# Substitutions in a minibinder against restriction endonuclease subunit S

The target is a bacterial restriction endonuclease subunit S, possibly a single domain of it.

Target sequence: KKGGGGVLRFKLSSDDFYISIGKRVLNKELTEYGIPVYSANVFEPFGFIDKDILQDFSKPSVIWGIDGDWMVNSIPQNVPFYPTDHIGVIRLNTDKINYRYLAYKLQKEGEHEGFSRSYRASINQIKKISISVPSIDKQNEAIKRIEEFESKISLEKEKIFKIQEEIKKVLIEKLN

Starting binder sequence: MTAEEKQKNFEEWLKDEGPNYKEFMDEAIAEGMTLEEADAEYREDSPSEEDGEFQLLYDLYINQ

In silico complex, binder last:
């Protein structure tokens, strides 16, 4: 697995990846508490279930929406979730790839592939993808920088929310 | 992308989604839902899709 300039190349169909699809759940099984259920919107739970999950969550996961707008998210190790048949799940069987780096890389590769509402990211399509990654140390460094920016964005969003709440207070006062 | 590429992509997706739809419909009907209720529920957990694709799944199910 030789890459130019210290870059490693991985095909998603290889044994370095465990890839699966979730299973649909009946609405009557959904609750307001329990394990989050993820469907095509991988950033917000579709609902919750209060059942034992017979999956191994000791490893982190990268999840993507098979249909709808192209979206990729990641879920840390030891955090259970229930994937529907509208998402795919990747777990790593190698220590050469940072799972958050994989999520960002897959986001970029799916954009290049043209995954969309009219061109679905089926398991077979995902398995055809090859990715190039730098050393694990460089991956970790990149993720650290991204996390620093995400923290800054979160702080700015909090400031915006507080300002919006102040506007609401003024409107309530003036409408009385 | 071409019409042929879109059709092939749809057929690959259908290989997974067809069996998933059947399993969901069978379970929903066994739990007492009508065909129409079950199909509507299936469609609720989907991003905006073309009606023809869902109708194909439904037609395949009722004509099996």
């Amino acid at each position: 697995k030789k890459g130019g300039g210290g870059v490693l190349r991985f095909k998603l169909s290889s044994d370095d990846f465990y890839i699966s699809i979730g299973k649909r759940v009946l609405n009557k099984e959904l609750t307001e508490y329990g394990i989050p259920v993820y469907s095509a919107n991988v950033f917000e739970p579709f609902g919750f279930i209060d059942k034992d999950i017979l999956q191994d969550f000791s490893k982190p996961s990268v999840i993507w929406g098979i249909d709808g707008d192209w979206m990729v998210n990641s879920i840390p190790q030891n955090v259970p979730f229930y994937p529907t048949d509208h998402i795919g799940v990747i777990r790593l069987n190698t220590d050469k790839i940072n799972y958050r780096y994989l999520a960002y890389k897959l986001q970029k590769e799916g954009e290049h592939e043209g995954f969309s509402r009219s061109y679905r990211a089926s398991i077979n399509q995902i398995k055809k993808i090859s990715i190039s990654v730098p050393s694990i140390d460089k991956q970790n460094e990149a993720i650290k920088r991204i996390e620093e920016f995400e923290s800054k964005i979160s702080l700015e969003k909090e400031k915006i929310f507080k300002i919006q709440e102040e506007i609401k207070k003024v409107l309530i006062e003036k409408l009385n | 992308m071409t019409a042929e590429e879109k059709q092939k992509n749809f057929e690959e997706w259908l290989k997974d989604e067809g069996p998933n739809y059947k399993e969901f419909m069978d379970e929903a009907i066994a739990e007492g839902m009508t065909l129409e209720e079950a199909d509507a529920e299936y469609r609720e957990d989907s991003p905006s899709e073309e009606d023809g694709e869902f109708q194909l799944l439904y037609d395949l199910y009722i004509n099996q």

Nothing here is measured in a lab: the structures are computed, and each effect is judged from the predicted interface.

## Round 1: N9V

What happens when N9, in the starting binder's first helix, becomes valine?

The modelled interaction gets weaker, so the starting design remains the baseline. N9 rests against target Y119 and hydrogen-bonds to the backbone of target R120, a bond that valine's side chain cannot make. Losing it is a plausible cause, but the variant cannot be placed reliably on the target, so its contacts are unknown.

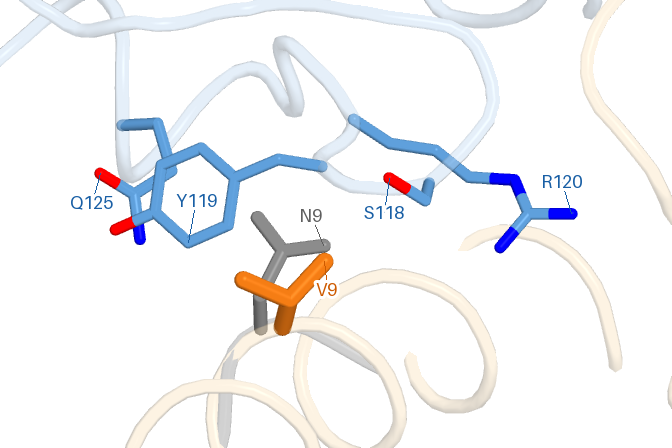
N9V is overlaid on the earlier design's pose, with the old side chain gray, the new one orange, and target S118, Y119, R120 and Q125 blue. Only one of the repeated predictions is pictured each time, with dashes for its possible hydrogen bonds; the discussion ignores those that don't recur across predictions.

## Round 2: D51E

Does lengthening an acidic side chain in the binder's loop with D51E matter?

Predicted affinity is about the same, and the baseline keeps D51. Neither residue has a lasting contact with the target, which may explain the indifference. Hydrogen bonds appear elsewhere, from binder W13 to target D67 and from the binder's D45 backbone to target R24, without a clear benefit.

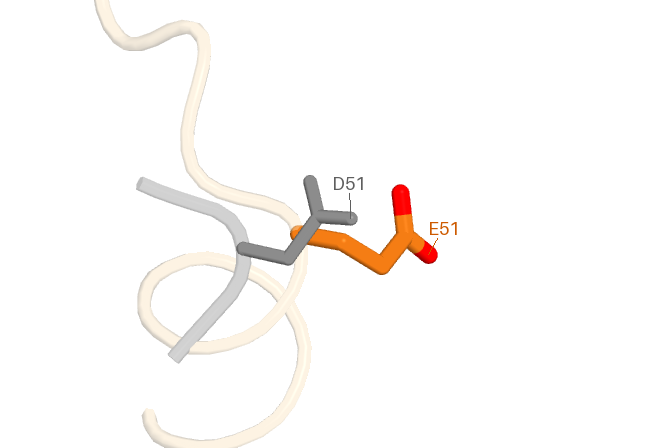
D51E is shown with no target residue near enough to draw.

## Round 3: E31S

How does the binder respond to E31S, which removes a charge from helix 1?

The modelled interaction is essentially unchanged, and the substitution is set aside. E31 lies against target L26 and K28 and forms a salt bridge with the lysine. Serine instead hydrogen-bonds to K28 through both backbone and side chain, so one polar attachment appears to stand in for another.

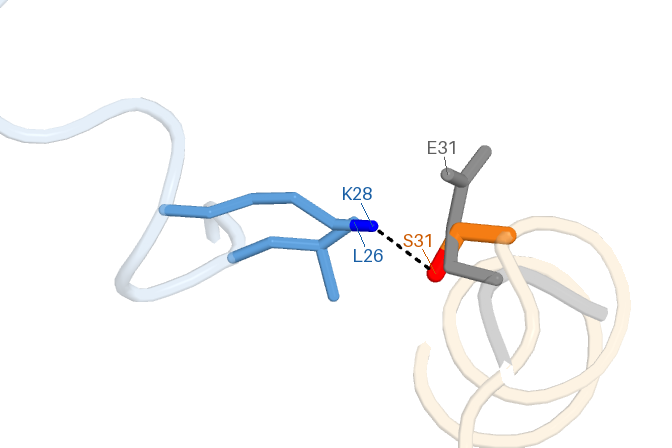
E31S appears beside target L26 and K28.

## Round 4: E17L

What follows when E17L replaces an acid in helix 1 with a hydrophobic residue?

Predicted affinity is much higher, and this variant becomes the baseline. E17 forms a salt bridge with target R24 but also sits near the negative charge of target D85. Leucine only grazes target I66, D67, D85 and H86, so the gain probably owes more to removing an acid from acidic surroundings than to tight packing.

Nearby, binder E12 and D16 gain contacts with target N124 and S122 respectively, and binder W13 hydrogen-bonds to target D67. The improvement comes despite the lost salt bridge and lost backbone hydrogen bonds from binder Y42 and D45.

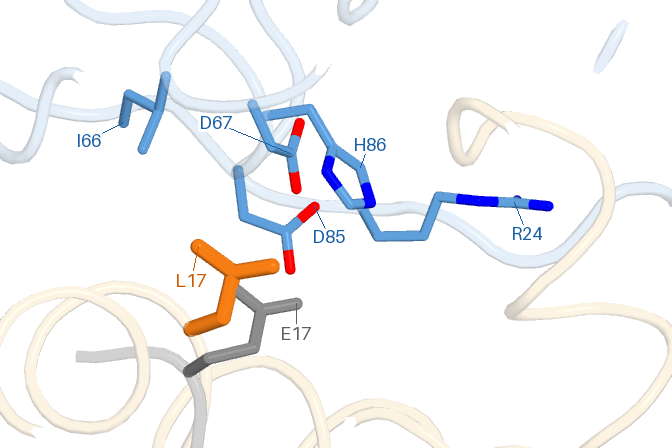
E17L is shown among target R24, I66, D67, D85 and H86.

## Round 5: E53R

What does reversing a charge in helix 3 with E53R do?

It is expected to make little difference, and E53 stays. The salt bridge to target R120 gives way to two arginines lying against each other. Their packing, together with a new hydrogen bond from binder S48 to target R117, may offset the repulsion between like charges.

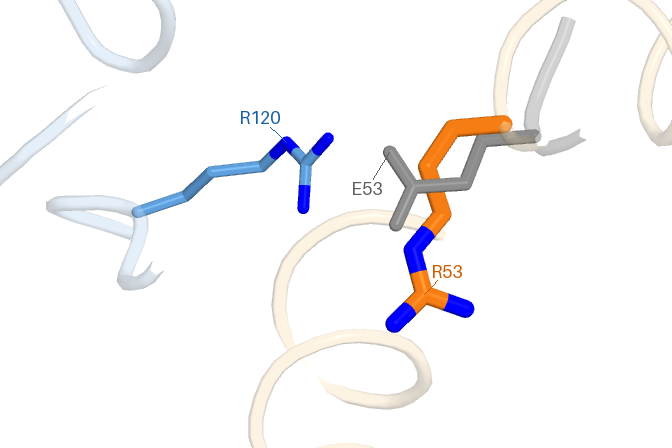
E53R is drawn next to target R120.

## Round 6: N9Q

How does N9Q, which extends an amide in helix 1 by one carbon, compare with the baseline?

The modelled interaction gets much weaker, so N9 is retained. Glutamine still touches target Y119 and R120, but its hydrogen bond goes to the side chain of R120 instead of the backbone. Taken with N9V, this suggests that the site needs a polar group at just the reach of asparagine.

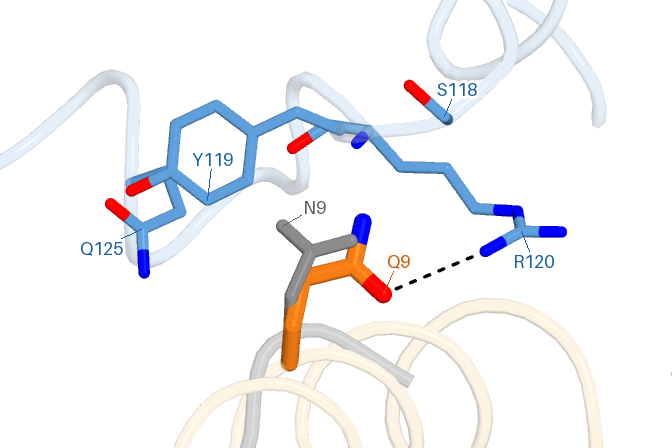
N9Q is shown with target S118, Y119, R120 and Q125.

## Round 7: E44Y

What is the effect of placing an aromatic ring in helix 2 with E44Y?

This is expected to hurt considerably, and it is not kept. E44 hydrogen-bonds to target N27 and lies against target F46. Tyrosine touches both but makes no such bond, while neighboring binder D45 loses contacts with target S39. Backbone hydrogen bonds gained elsewhere apparently cannot compensate.

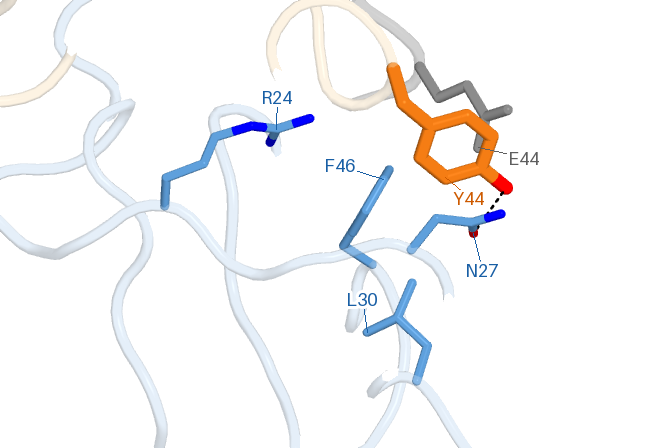
E44Y appears with target R24, N27, L30 and F46.

## Round 8: F54V

Does shrinking a hydrophobic side chain in helix 3 with F54V change the prediction?

Predicted affinity holds roughly level, and the baseline keeps F54. The phenylalanine touches target H86, whereas valine has no persistent partner. Binder Y42 picks up a hydrogen bond to that histidine, so the ring's contact may be either minor or replaceable.

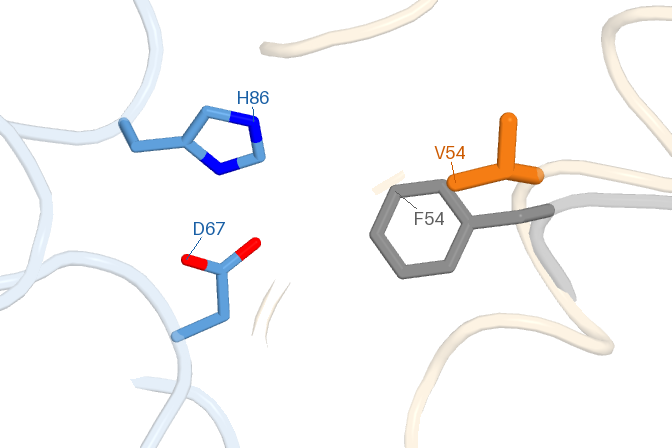
F54V is drawn near target D67 and H86.

## Round 9: E31D

What comes of E31D, which shortens an acid in helix 1?

The modelled interaction gets stronger, and the baseline now carries E17L+E31D. In the preceding baseline, E31 makes only a salt bridge with target K28. Aspartate keeps that bridge and also nestles against target L26 and K28, suggesting a closer fit. A new salt bridge between binder D51 and target R120 may contribute too.

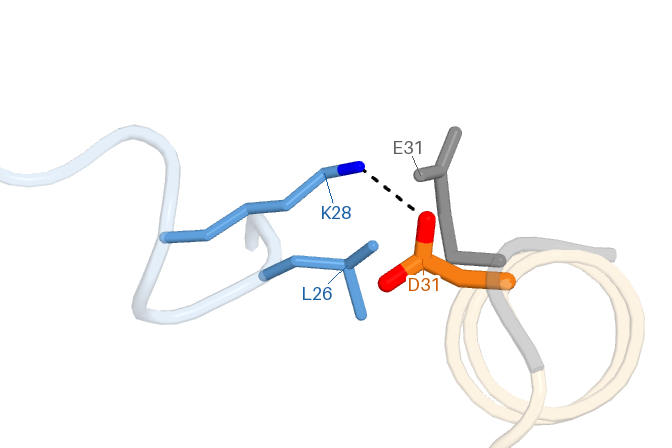
E31D is shown alongside target L26 and K28.

## Round 10: L17M

How does a more flexible hydrophobic residue fare in helix 1, with L17M?

No appreciable change in affinity is predicted, so L17 remains. Both side chains rest against target D85, although the variant loses the salt bridge between binder E23 and target K23. The tie fits the idea that being uncharged matters more at binder position 17 than having leucine's exact shape.

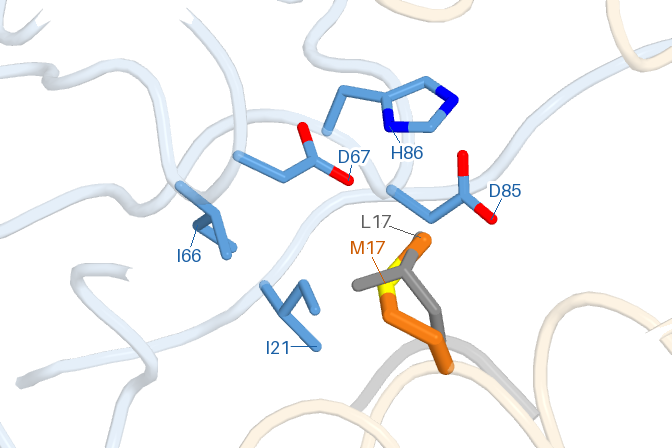
L17M sits among target I21, I66, D67, D85 and H86.

## Round 11: E53I

What happens when E53I puts a branched, nonpolar residue in helix 3?

Predicted affinity is lower, and the substitution is dropped. Isoleucine gives up the salt bridge to target R120 and, unlike arginine earlier, offers no stable contact in exchange. The hydrogen bonds from binder W13 to target D67 and from binder S46 to target H86 also disappear, which may add to the cost.

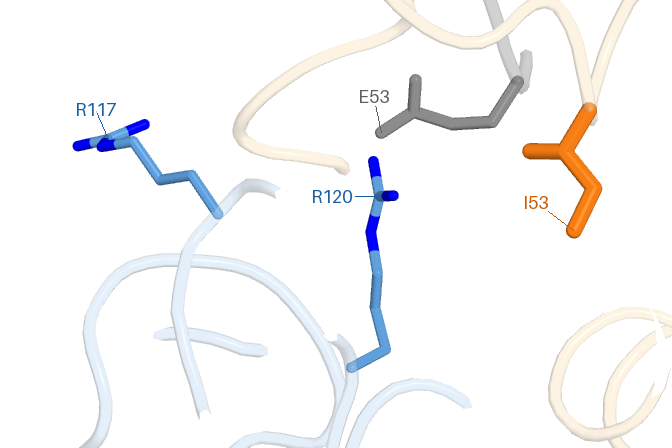
E53I is shown with target R117 and R120.

## Round 12: N20D

What does exchanging an amide for a similarly sized acid do in helix 1, with N20D?

The modelled interaction becomes far weaker, so the baseline keeps N20. Asparagine lies against target D85, and aspartate puts a negative charge beside that acid. Repulsion probably outweighs the new contact with target K23 and the new hydrogen bond to the backbone of target R24. Binder E44, D45 and S46 each lose a contact as well.

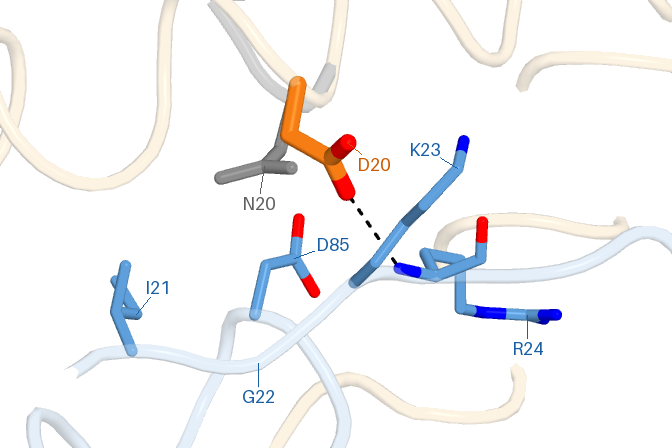
N20D appears with target I21, G22, K23, R24 and D85.

## Round 13: E53K

How does lysine fare in helix 3, with E53K?

It is expected to hurt, and E53 stays. Lysine touches target R120 but cannot form glutamate's salt bridge, and binder W13 and L17 lose packing against target D67 and D85 respectively.

Charge alone does not explain this, since E53R is roughly neutral. Arginine's flat end group may pair with R120 better than lysine can, though the two substitutions are made on different baselines.

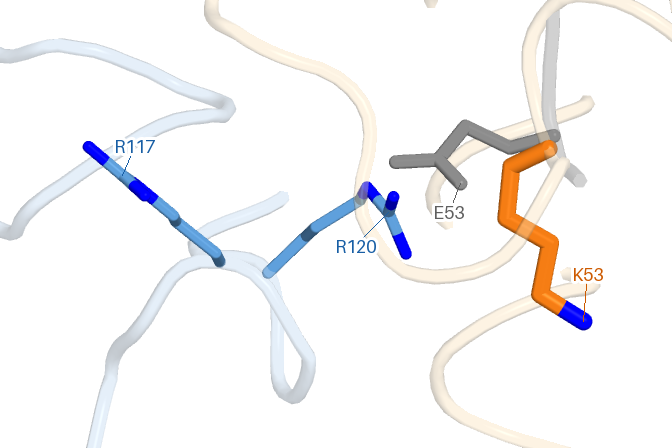
E53K is drawn beside target R117 and R120.

## Round 14: E44L

What follows when E44L brings an aliphatic side chain into helix 2?

Predicted affinity is much lower, and the baseline is unchanged. Leucine only brushes target N27 and F46, where glutamate makes a hydrogen bond and a packing contact. Since tyrosine touches both residues and also fares poorly, the missing bond to N27 is the likelier shared cause.

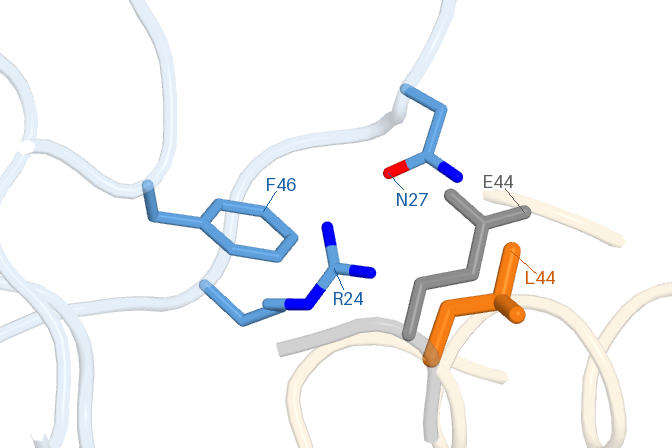
E44L is shown near target R24, N27 and F46.

## Round 15: N20E

What is the result of N20E, which places a longer, acidic side chain in helix 1?

The modelled interaction gets much weaker, and N20 is retained. Glutamate lies against target D85 as asparagine does, while binder W13, E44 and D45 lose contacts with target D67, F46 and S39 respectively. Acids of both lengths do badly here, which points to their charge beside D85 as the problem.

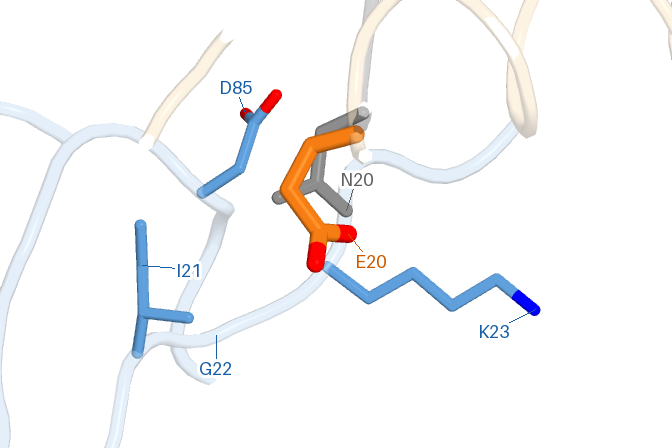
N20E appears beside target I21, G22, K23 and D85.

## Round 16: D31Y

How does the binder respond when D31Y trades a small acid in helix 1 for a large ring?

Predicted affinity is lower, so D31 stays. Tyrosine still touches target K28 but loses the salt bridge and the contact with target L26. Glutamate, serine and aspartate all make a polar link to K28, and packing alone seems a poor replacement.

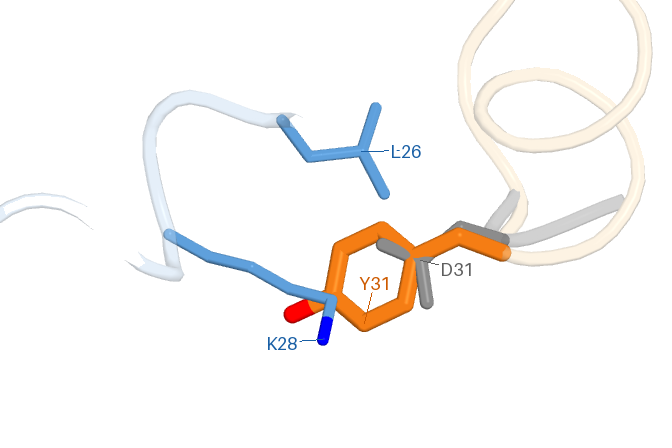
D31Y is drawn with target L26 and K28.

## Round 17: E23N

What happens when E23N replaces an acid in helix 1 with a shorter amide?

This is expected to hurt greatly, and it is not adopted. E23 forms a salt bridge with target K23, while asparagine finds no consistent partner. That bridge also vanishes with L17M at little cost, so it may not be the whole explanation. Lost packing of binder W13 on target D67 and of binder E44 on target F46 could contribute.

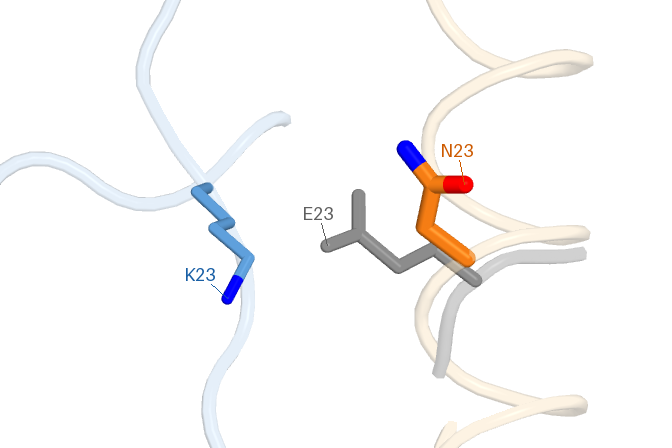
E23N is shown next to target K23.

## The resulting design: E17L+E31D

The best design overall carries E17L+E31D. Its predicted affinity is much higher than that of the starting binder, and its interface is modelled with confidence.

Final binder sequence: MTAEEKQKNFEEWLKDLGPNYKEFMDEAIADGMTLEEADAEYREDSPSEEDGEFQLLYDLYINQ

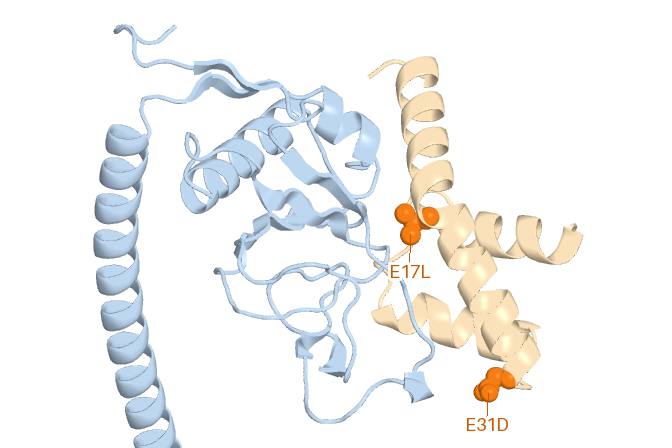
The whole final complex shows the target in pale blue and the binder in pale orange, with the side chains that differ from the start as orange spheres.

## What this target wants from a binder

Beside target D85, the predictions favor uncharged binder residues: leucine or methionine at position 17, and asparagine at position 20. They also favor two specific hydrogen bonds, from binder N9 to the backbone of target R120 and from binder E44 to target N27.

Acids are favored opposite the target's lysines, with binder E23 facing K23 and the short binder D31 fitting against K28 and L26. Binder E53 suits target R120, although arginine is tolerated there on an earlier baseline. Binder positions 51 and 54 each accept the one substitution tried. Binder W13, F24, Y42, D45 and P47 also line the modelled interface, but their preferences are untested.

In the binder, the predictions argue against acids at positions 17 and 20, valine or glutamine at 9, asparagine at 23, tyrosine at 31, tyrosine or leucine at 44, and isoleucine or lysine at 53. Overall, they favor keeping negative charge on helix 1 away from target D85 while preserving the well-placed polar contacts around it.